Researcher: The target is a bacterial DUF6883 domain-containing protein: MKLPNAEQLVVGREKIEDYLLNPTHRYGASKAHCFGQFGFRAEHWELLAQSLREHGQLHEVTKVKQSVFGPRYEVDGTLPAPDGRTPRVRTVWQHDRGQQLAPRLVTAYPLEEVEP

The starting binder is this nanobody: QVQLVESGGGLVQPGGSLRLSCAASGSDFRFNVMGWYRQAPGKQRELVAHINDGGTTYYADSVKGRFTISRDNAKNTVYLQMNSLKPEDTAVYYCNEYSFVEGYDSDEDVWENGSWGQGTQVTVSS

Folding the sequences together gives this model.
């Protein structure tokens, strides 16, 4: 199955700038290092945001967890990167009940180590 | 992880109101699920309300319509506005946080385990 309303997936600027590409974030720093090695940069946050939306649109859901807020989805698949590589990435999406047309990004991380 | 400090508890008459605050320190408040739980003497701790990082709320049936959870991400603070208080609302109220972004493995157990505050006493008595 695919994410519902995948054409309208939400990826917030703060999620990119302050977490996924923030080298000083307690839990995001390793993700920022990995995404940075693939050529993603915080000053061009829109590129990672668009790549993550396309990742959620292209690939199938691999796991669903029900929560009091609505379903949470995991999506595994390749993410084309600025340096020309296509690492496998997991994106995690939350679809809040009654308030959202489409899921919003919770987190994302590469599934494999970065090679220089 | 996040350090949580509750305040705003106290003694109030039935029908009264209180506003609880929970100040969080550390990174990630904006990306975390925040919640209020309560524990009355001799009872199990129970959920009162949740608010996720997107602002979607969930309330226990016993407080729905009387309590409102909200968050101010600029101040790293979550609130519980408690109206129409009843004696059965008497309990220690705990702030709780857990994060979808903290788990490297993204397993359910990691996402559901979080940080707790020390609690603030709410007493509703005539």
């Amino acid at each position: 199955m695919k994410l519902p309303n995948a054409e309208q997936l939400v990826v917030g600027r703060e999620k990119i700038e302050d977490y996924l590409l923030n080298p000083t974030h307690r839990y995001g720093a390793s993700k920022a290092h990995c995404f940075g090695q693939f050529g993603f940069r915080a000053e061009h946050w829109e590129l990672l945001a668009q790549s993550l939306r396309e990742h959620g649109q292209l690939h199938e859901v691999t796991k669903v967890k029900q929560s009091v807020f609505g379903p949470r989805y995991e999506v595994d698949g390749t993410l084309p990167a600025p340096d020309g590589r296509t690492p496998r990435v997991r994106t995690v999406w939350q679809h809040d009940r009654g308030q959202q047309l489409a899921p919003r990004l919770v987190t994302a991380y590469p599934l494999e180590e970065v090679e220089p | 992880q996040v350090q949580l400090v509750e305040s705003g508890g106290g003694l109030v008459q039935p029908g009264g109101s209180l506003r609880l605050s929970c100040a969080a320190s550390g990174s990630d408040f904006r990306f975390n699920v925040m919640g209020w739980y309560r524990q009355a003497p001799g009872k199990q701790r129970e959920l009162v309300a949740h608010i996720n990082d997107g602002g979607t709320t969930y309330y226990a049936d016993s407080v729905k319509g009387r309590f409102t959870i909200s968050r101010d991400n600029a101040k790293n603070t979550v609130y519980l506005q408690m109206n129409s208080l009843k004696p059965e609302d008497t309990a220690v109220y705990y702030c709780n946080e857990y994060s979808f972004v903290e788990g490297y493995d993204s397993d359910e157990d990691v996402w559901e385990n979080g940080s707790w505050g020390q609690g603030t006493q709410v007493t509703v008595s005539s």

Where do they meet?

Modeller: The binder's CDR1 loop lies against a target helix bearing Glu14, Lys15, Asp18 and Tyr19, and reaches His25. CDR2 surrounds target Phe69 and makes polar contacts with Asp96 and Arg104, while CDR3 meets target Arg72 and Val106. Numbering is sequential along each chain, without an antibody scheme. The structures, and every judgement of whether binding rises, falls or holds, are computed rather than measured.

Researcher: With G54Q and E112L, would the binder hold the target more firmly?

Modeller: No, far less firmly, by prediction. Binder Gly54 in CDR2 grazes target Asp96 and Arg104, while binder Glu112 in CDR3 has no lasting contact. Glutamine might crowd a spot suited to glycine, but the mutant cannot be placed reliably, so the cause is uncertain. The starting sequence remains the working design, our basis for comparison.

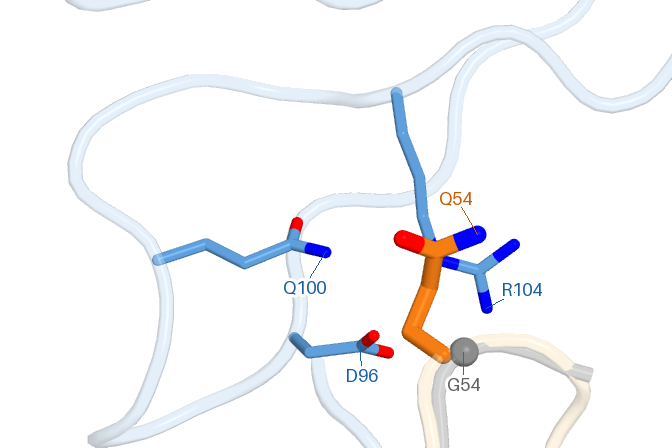
G54Q overlaid on the earlier pose near target Asp96 and Arg104, with the old side chain gray, the new orange and target residues blue. Only one of the repeated predictions is pictured each time, with dashes for its possible hydrogen bonds; the text follows the consensus of the predictions, so the two can differ.

Researcher: True or false: I51V with T56Y would favor binding.

Modeller: False; the pair is predicted to disfavor it. In CDR2, binder Thr56 rests against target Phe69 and Asp96 and hydrogen-bonds to the latter. Tyrosine still touches Asp96 but loses the bond and the Phe69 contact, perhaps because its hydroxyl reaches too far. Binder position 51 only brushes Phe69 with either side chain.

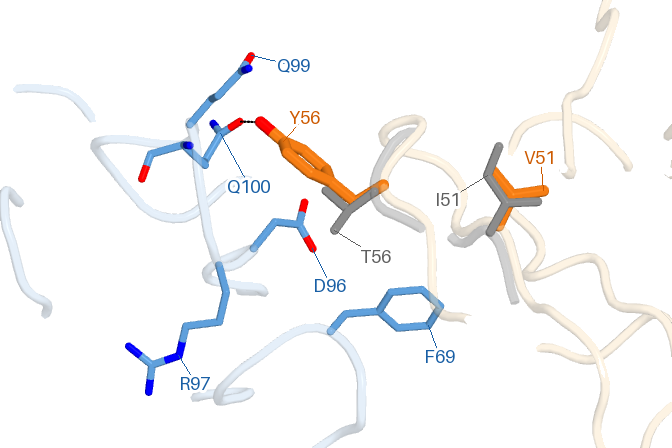
T56Y and I51V beside target Phe69, Asp96 and Arg97.

Researcher: Is the R30A, D53N mutant affinity-enhancing, affinity-reducing or neutral?

Modeller: Strongly affinity-reducing, as modelled. Binder Arg30 in CDR1 forms salt bridges with target Glu14 and Asp18, and binder Asp53 in CDR2 with target Lys15 and Arg104. The mutant lacks both charges and has no trustworthy pose. Lost charge pairing is a likely reason, though the substitutions cannot be weighed separately.

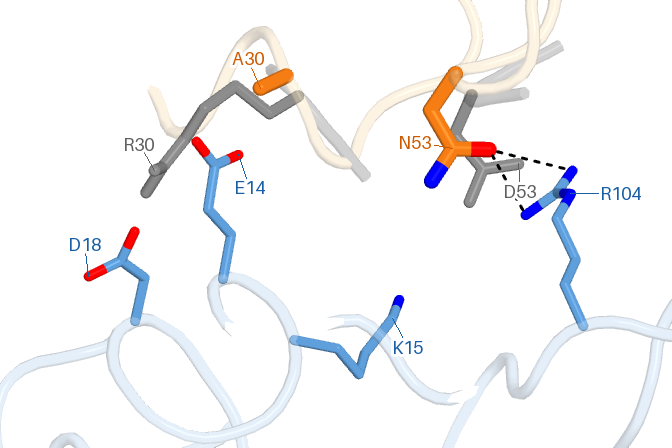
D53N and R30A with target Glu14, Lys15, Asp18 and Arg104.

Researcher: What do Y58D and E112K mean for binding?

Modeller: Improvement, the prediction says. Binder Tyr58 in CDR2 leans on target Val68, whereas aspartate forms a salt bridge with target Arg97. Binder position 112 has no lasting contact with either charge. The new bridge is a plausible explanation, but it is not tested alone. Both substitutions enter the working design.

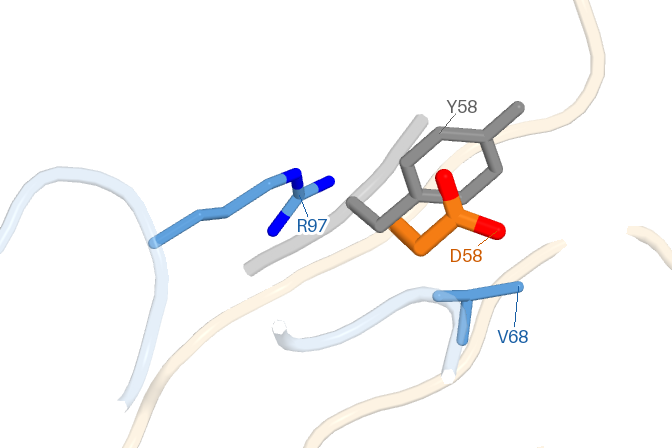
Y58D with target Val68 and Arg97.

Researcher: True or false: F31Y with D107N makes a weaker binder.

Modeller: True, it is predicted to weaken. Binder Phe31 in CDR1 nestles against target Glu14, Lys15, Asp18 and Tyr19. Tyrosine hydrogen-bonds to the Glu14 backbone and keeps Lys15 and Tyr19, but loses Asp18, so its hydroxyl may shift the ring. In CDR3, asparagine also gives up the salt bridge that binder Asp107 makes with target Arg72 in the working design.

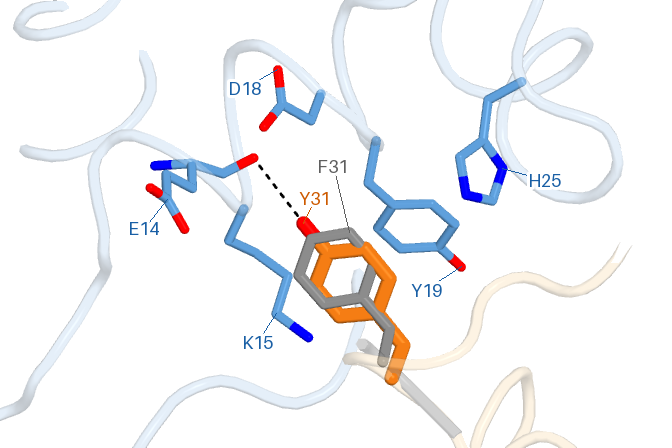
F31Y among target Glu14, Lys15, Asp18 and Tyr19.

Researcher: Would S27Q and N52Q give a firmer hold?

Modeller: No, the computed hold is much looser. Binder Gln27 in CDR1 merely skims target His25 and Arg26. In CDR2, Gln52 keeps asparagine's contact with target Phe69 and hydrogen bond to Asp96. However, binder Thr56 stops resting on Asp96, and binder Asp107 loses its bridge. The longer amide may displace its neighbours, though these contacts hardly explain so large a drop.

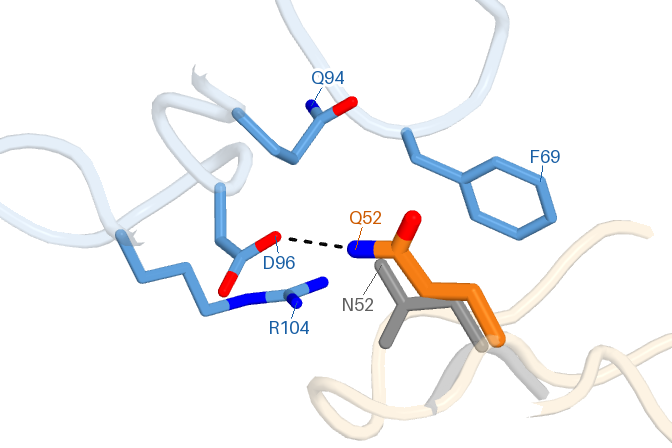
N52Q with target Phe69, Gln94, Asp96 and Arg104.

Researcher: True or false: relative to the working design, V33A with D107W would favor binding.

Modeller: False; predicted binding is about the same, so neither is kept. Shrinking binder Val33 in CDR1 removes its contact with target Phe69, and binder Trp107 finds no steady partner in place of target Arg72. Binder Arg30 gains contact with target Glu14. Neither lost interaction appears essential.

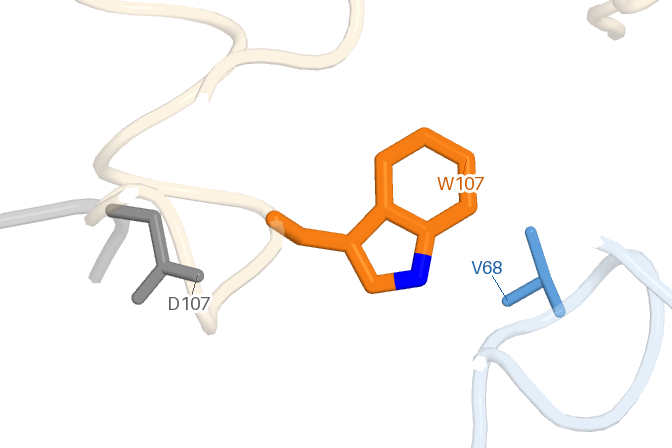
D107W near target Val68, with the old binder overlaid on the new pose.

Researcher: How would you classify S99T with D107T?

Modeller: Neutral for predicted affinity, leaving the working design unchanged. Binder position 99 in CDR3 touches target Tyr27 as either serine or threonine. Binder Thr107 loses the bridge to target Arg72, which may be worth little because water competes for exposed charges.

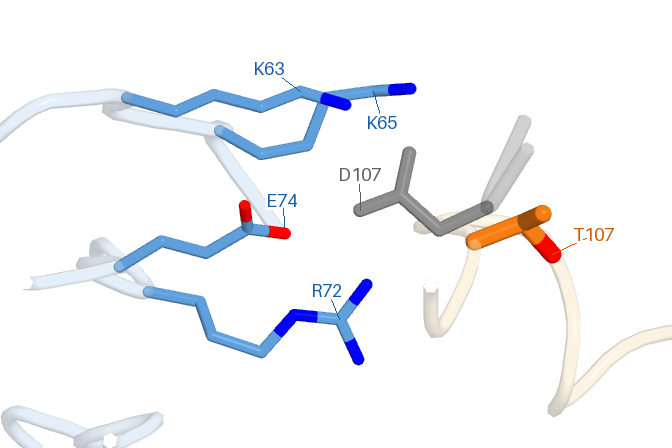
D107T with target Lys63, Lys65, Arg72 and Glu74.

Researcher: Give a verdict on the binding consequence of Y104H with D107Y.

Modeller: None, or nearly none, as computed. Binder Tyr104 in CDR3 only grazes target Glu74, and histidine makes no lasting contact. Binder Tyr107 again forfeits the bridge to target Arg72, reinforcing the inference that it is dispensable. Neither substitution is carried forward.

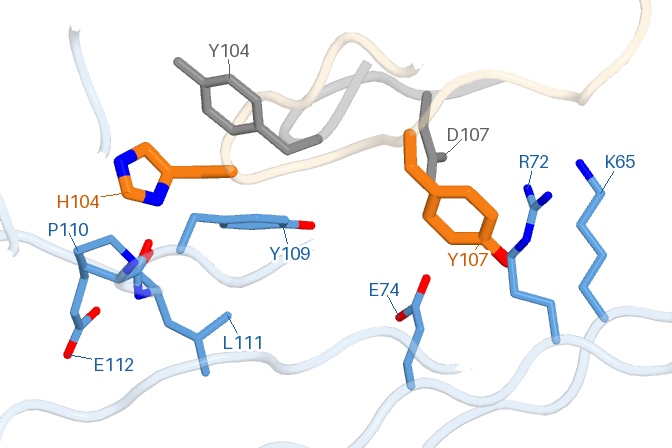
D107Y and Y104H near target Lys65, Arg72 and Glu74, with the old binder overlaid on the new pose.

Researcher: True or false: E108D with W111L weakens binding.

Modeller: False, predicted binding strengthens, and both join the working design. Neither of these binder CDR3 positions steadily touches the target before or after, and binder Asp107 loses its bridge to target Arg72. The contacts do not explain the gain; an effect on loop shape is only a possibility.

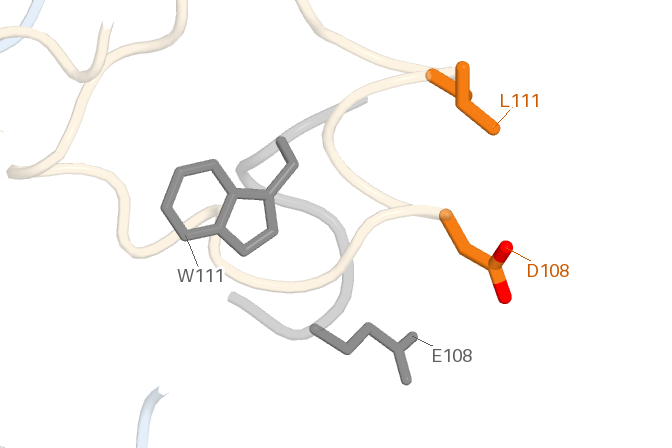
W111L and E108D, with the old binder overlaid on the new pose and no target residue near enough to draw.

Researcher: Would the binder grip more firmly with D58Y and E102G?

Modeller: No, less firmly, by prediction. Binder Asp58 sits against target Val68 in the current model, as does the restored tyrosine, which cannot pair charges with target Arg97. Binder Glu102 in CDR3 lies against target Tyr27, which glycine scarcely reaches. That loss, a floppier loop or the missing charge at 58 could outweigh binder Thr56 regaining its hydrogen bond to target Asp96.

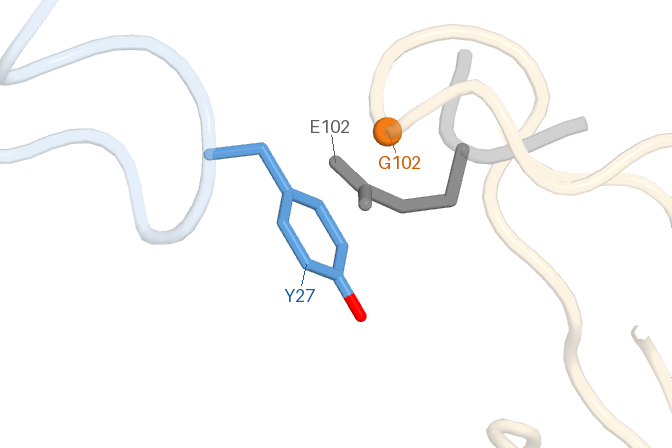
E102G beside target Tyr27.

Researcher: True or false: D28L with F31T would favor binding.

Modeller: False; they are expected to disfavor it. Binder Asp28 in CDR1 hydrogen-bonds to target His25, while leucine cannot and meets target Tyr27 instead. Binder Thr31 bonds to His25 but retains only Tyr19 of phenylalanine's partners on the target helix. Binder Glu102 also leaves Tyr27. The new contacts seem poor compensation for the old.

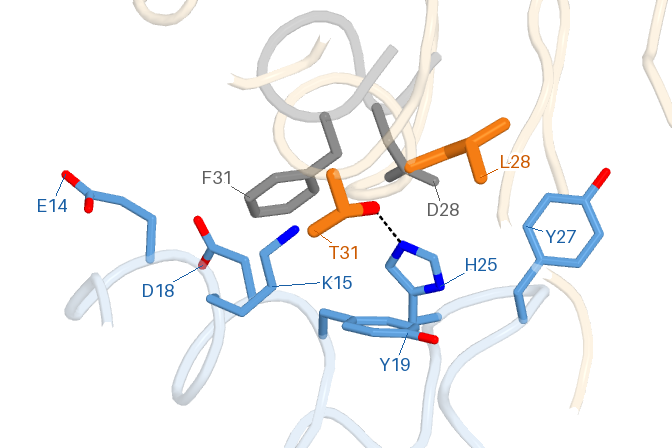
F31T and D28L with target Lys15, Tyr19, His25 and Tyr27.

Researcher: Does D53Q with T56W enhance affinity, reduce it or leave it alone?

Modeller: It sharply reduces predicted affinity. Binder Asp53 pairs with target Lys15 and Arg104, and binder Thr56 fits against target Phe69 and Asp96. Glutamine removes the charge and tryptophan adds considerable bulk. Either could unsettle CDR2, but the mutant's placement is too uncertain to read new contacts.

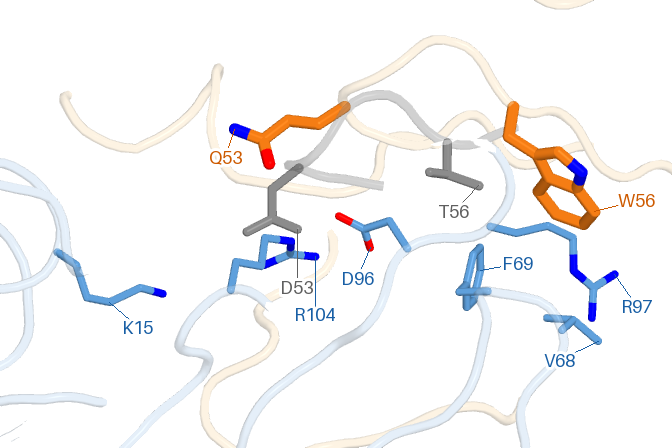
T56W and D53Q with target Lys15, Phe69, Asp96 and Arg104.

Researcher: A verdict on F31V with F100L?

Modeller: Decline, in modelled binding. Binder Val31 reaches only Tyr19 on the target helix. Binder Phe100 in CDR3 contacts target Phe69, Arg72, Gln94 and Val106, with a backbone hydrogen bond to Arg72; leucine keeps just Val106. The smaller side chains probably cover too little surface, despite new contacts from binder Val101 and Tyr104.

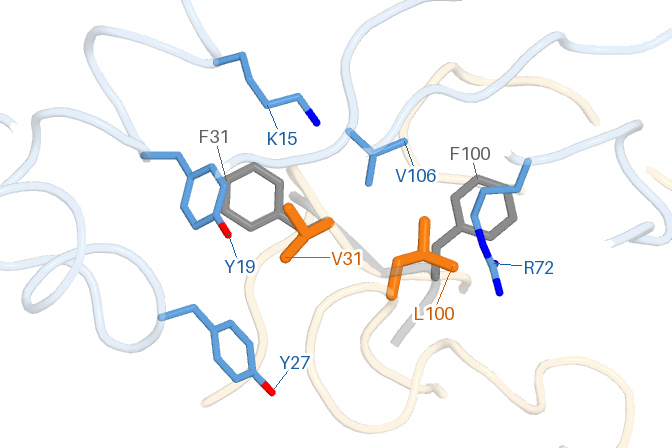
F31V and F100L near target Tyr19, Arg72 and Val106, with the old binder overlaid on the new pose.

Researcher: True or false: F31K with E102D makes binding weaker.

Modeller: True, far weaker in the prediction. Lysine replaces the ring of binder Phe31 with a flexible positive chain near target Lys15, which could repel it. Aspartate shortens binder Glu102, which touches target Tyr27. No dependable pose emerges, so this reasoning rests on the old contacts.

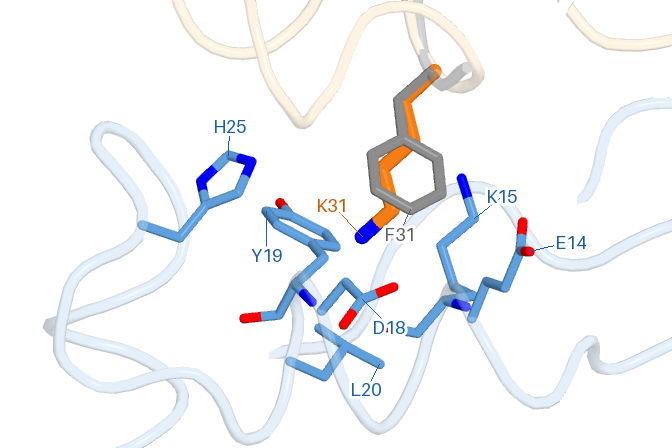
F31K overlaid on the earlier pose, among target Glu14, Lys15, Asp18 and Tyr19.

Researcher: Would Y98L and V101W make the binder hold on more firmly?

Modeller: Yes, more firmly as modelled, and both are kept. In CDR3, Leu98 loses tyrosine's faint touch on target Phe69, and Trp101 meets target Tyr27 where valine meets Tyr19. Binder Phe100 now reaches Tyr19, binder Tyr104 meets target Val68, and binder Thr56 hydrogen-bonds to target Asp96. Meanwhile binder Phe31 loses target Asp18 and Tyr19, and binder Asp53 loses target Lys15. With so much rearranged, no single contact earns the credit.

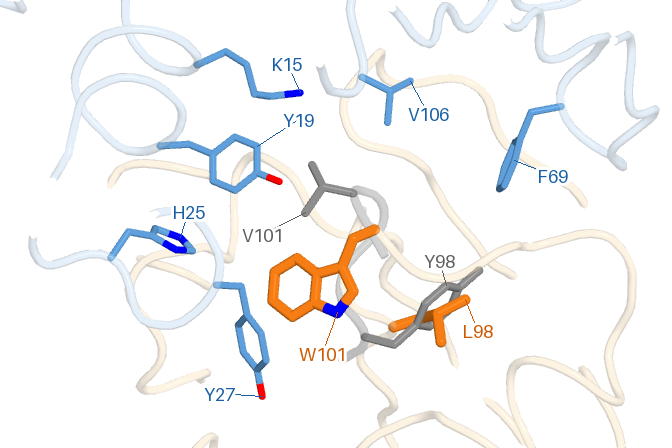
V101W and Y98L with target Tyr19, Tyr27 and Phe69.

Researcher: True or false: W101V with E102I would favor binding.

Modeller: True, by prediction, and this becomes the working design. The restored binder Val101 touches both target Tyr19 and Tyr27, so tryptophan's bulk seems unnecessary. Binder Glu102 now only grazes target Arg72, isoleucine has no steady partner, and binder Asp105 loses a bridge to target Lys65. Valine's nonpolar fit against the rings may help, but isoleucine could contribute indirectly.

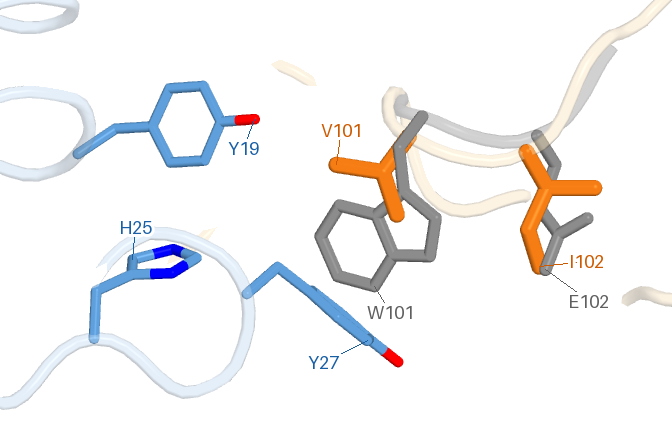
W101V and E102I with target Tyr19, His25 and Tyr27.

Researcher: How would you classify D28S with T56S?

Modeller: Strongly affinity-reducing, as computed. Binder Ser28 loses aspartate's hydrogen bond to target His25 and hardly reaches it. Binder Ser56 preserves threonine's contacts, but neighbouring Thr57 loses a backbone hydrogen bond to target Arg97. Weaker anchoring of both loops may be responsible, despite added CDR3 contacts.

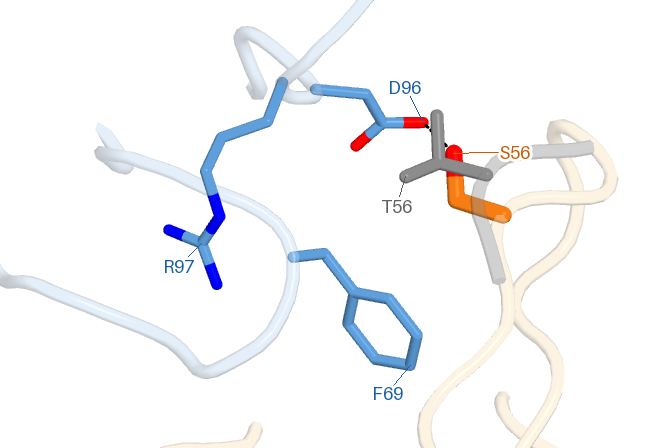
T56S with target Phe69, Asp96 and Arg97.

Researcher: Which design comes out best?

Modeller: The one carrying Y58D, Y98L, E102I, E108D, W111L and E112K, with position 101 back at valine. It is predicted to bind far better than the start, with a confidently modelled interface.

Its sequence is: QVQLVESGGGLVQPGGSLRLSCAASGSDFRFNVMGWYRQAPGKQRELVAHINDGGTTDYADSVKGRFTISRDNAKNTVYLQMNSLKPEDTAVYYCNELSFVIGYDSDDDVLKNGSWGQGTQVTVSS

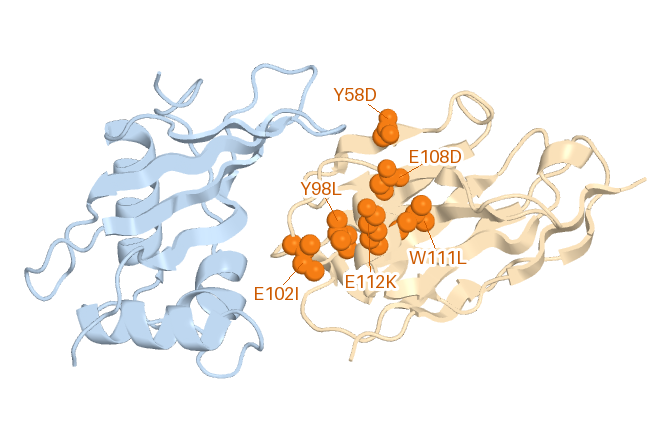
The whole final complex, with the target pale blue, the binder pale orange and side chains that differ from the start as orange spheres.

Researcher: What does this target want from a binder?

Modeller: In CDR1, the predictions favor Asp28 to hydrogen-bond with target His25, positive Arg30 opposite target Glu14, and the plain aromatic ring of Phe31 against the helix. In CDR2, they favor compact polar Asn52 and Thr56, which touch target Phe69 while bonding to Asp96, and negative charges at 53 and 58 facing target Arg104 and Arg97. The binder's Thr57 adds a backbone bond to Arg97. In CDR3, they favor nonpolar Phe100 and Val101 against target Tyr19, with the valine also reaching Tyr27. Binder position 107 tolerates varied side chains, and CDR3 positions off the interface can still matter.

The predictions argue against replacing binder Phe31, neutralizing Asp28, Arg30 or Asp53, shrinking Phe100, or enlarging positions 52, 54 and 56. Because the substitutions come in pairs, each preference is an inference, best supported where different mutants agree, as at binder positions 28, 31, 53 and 56.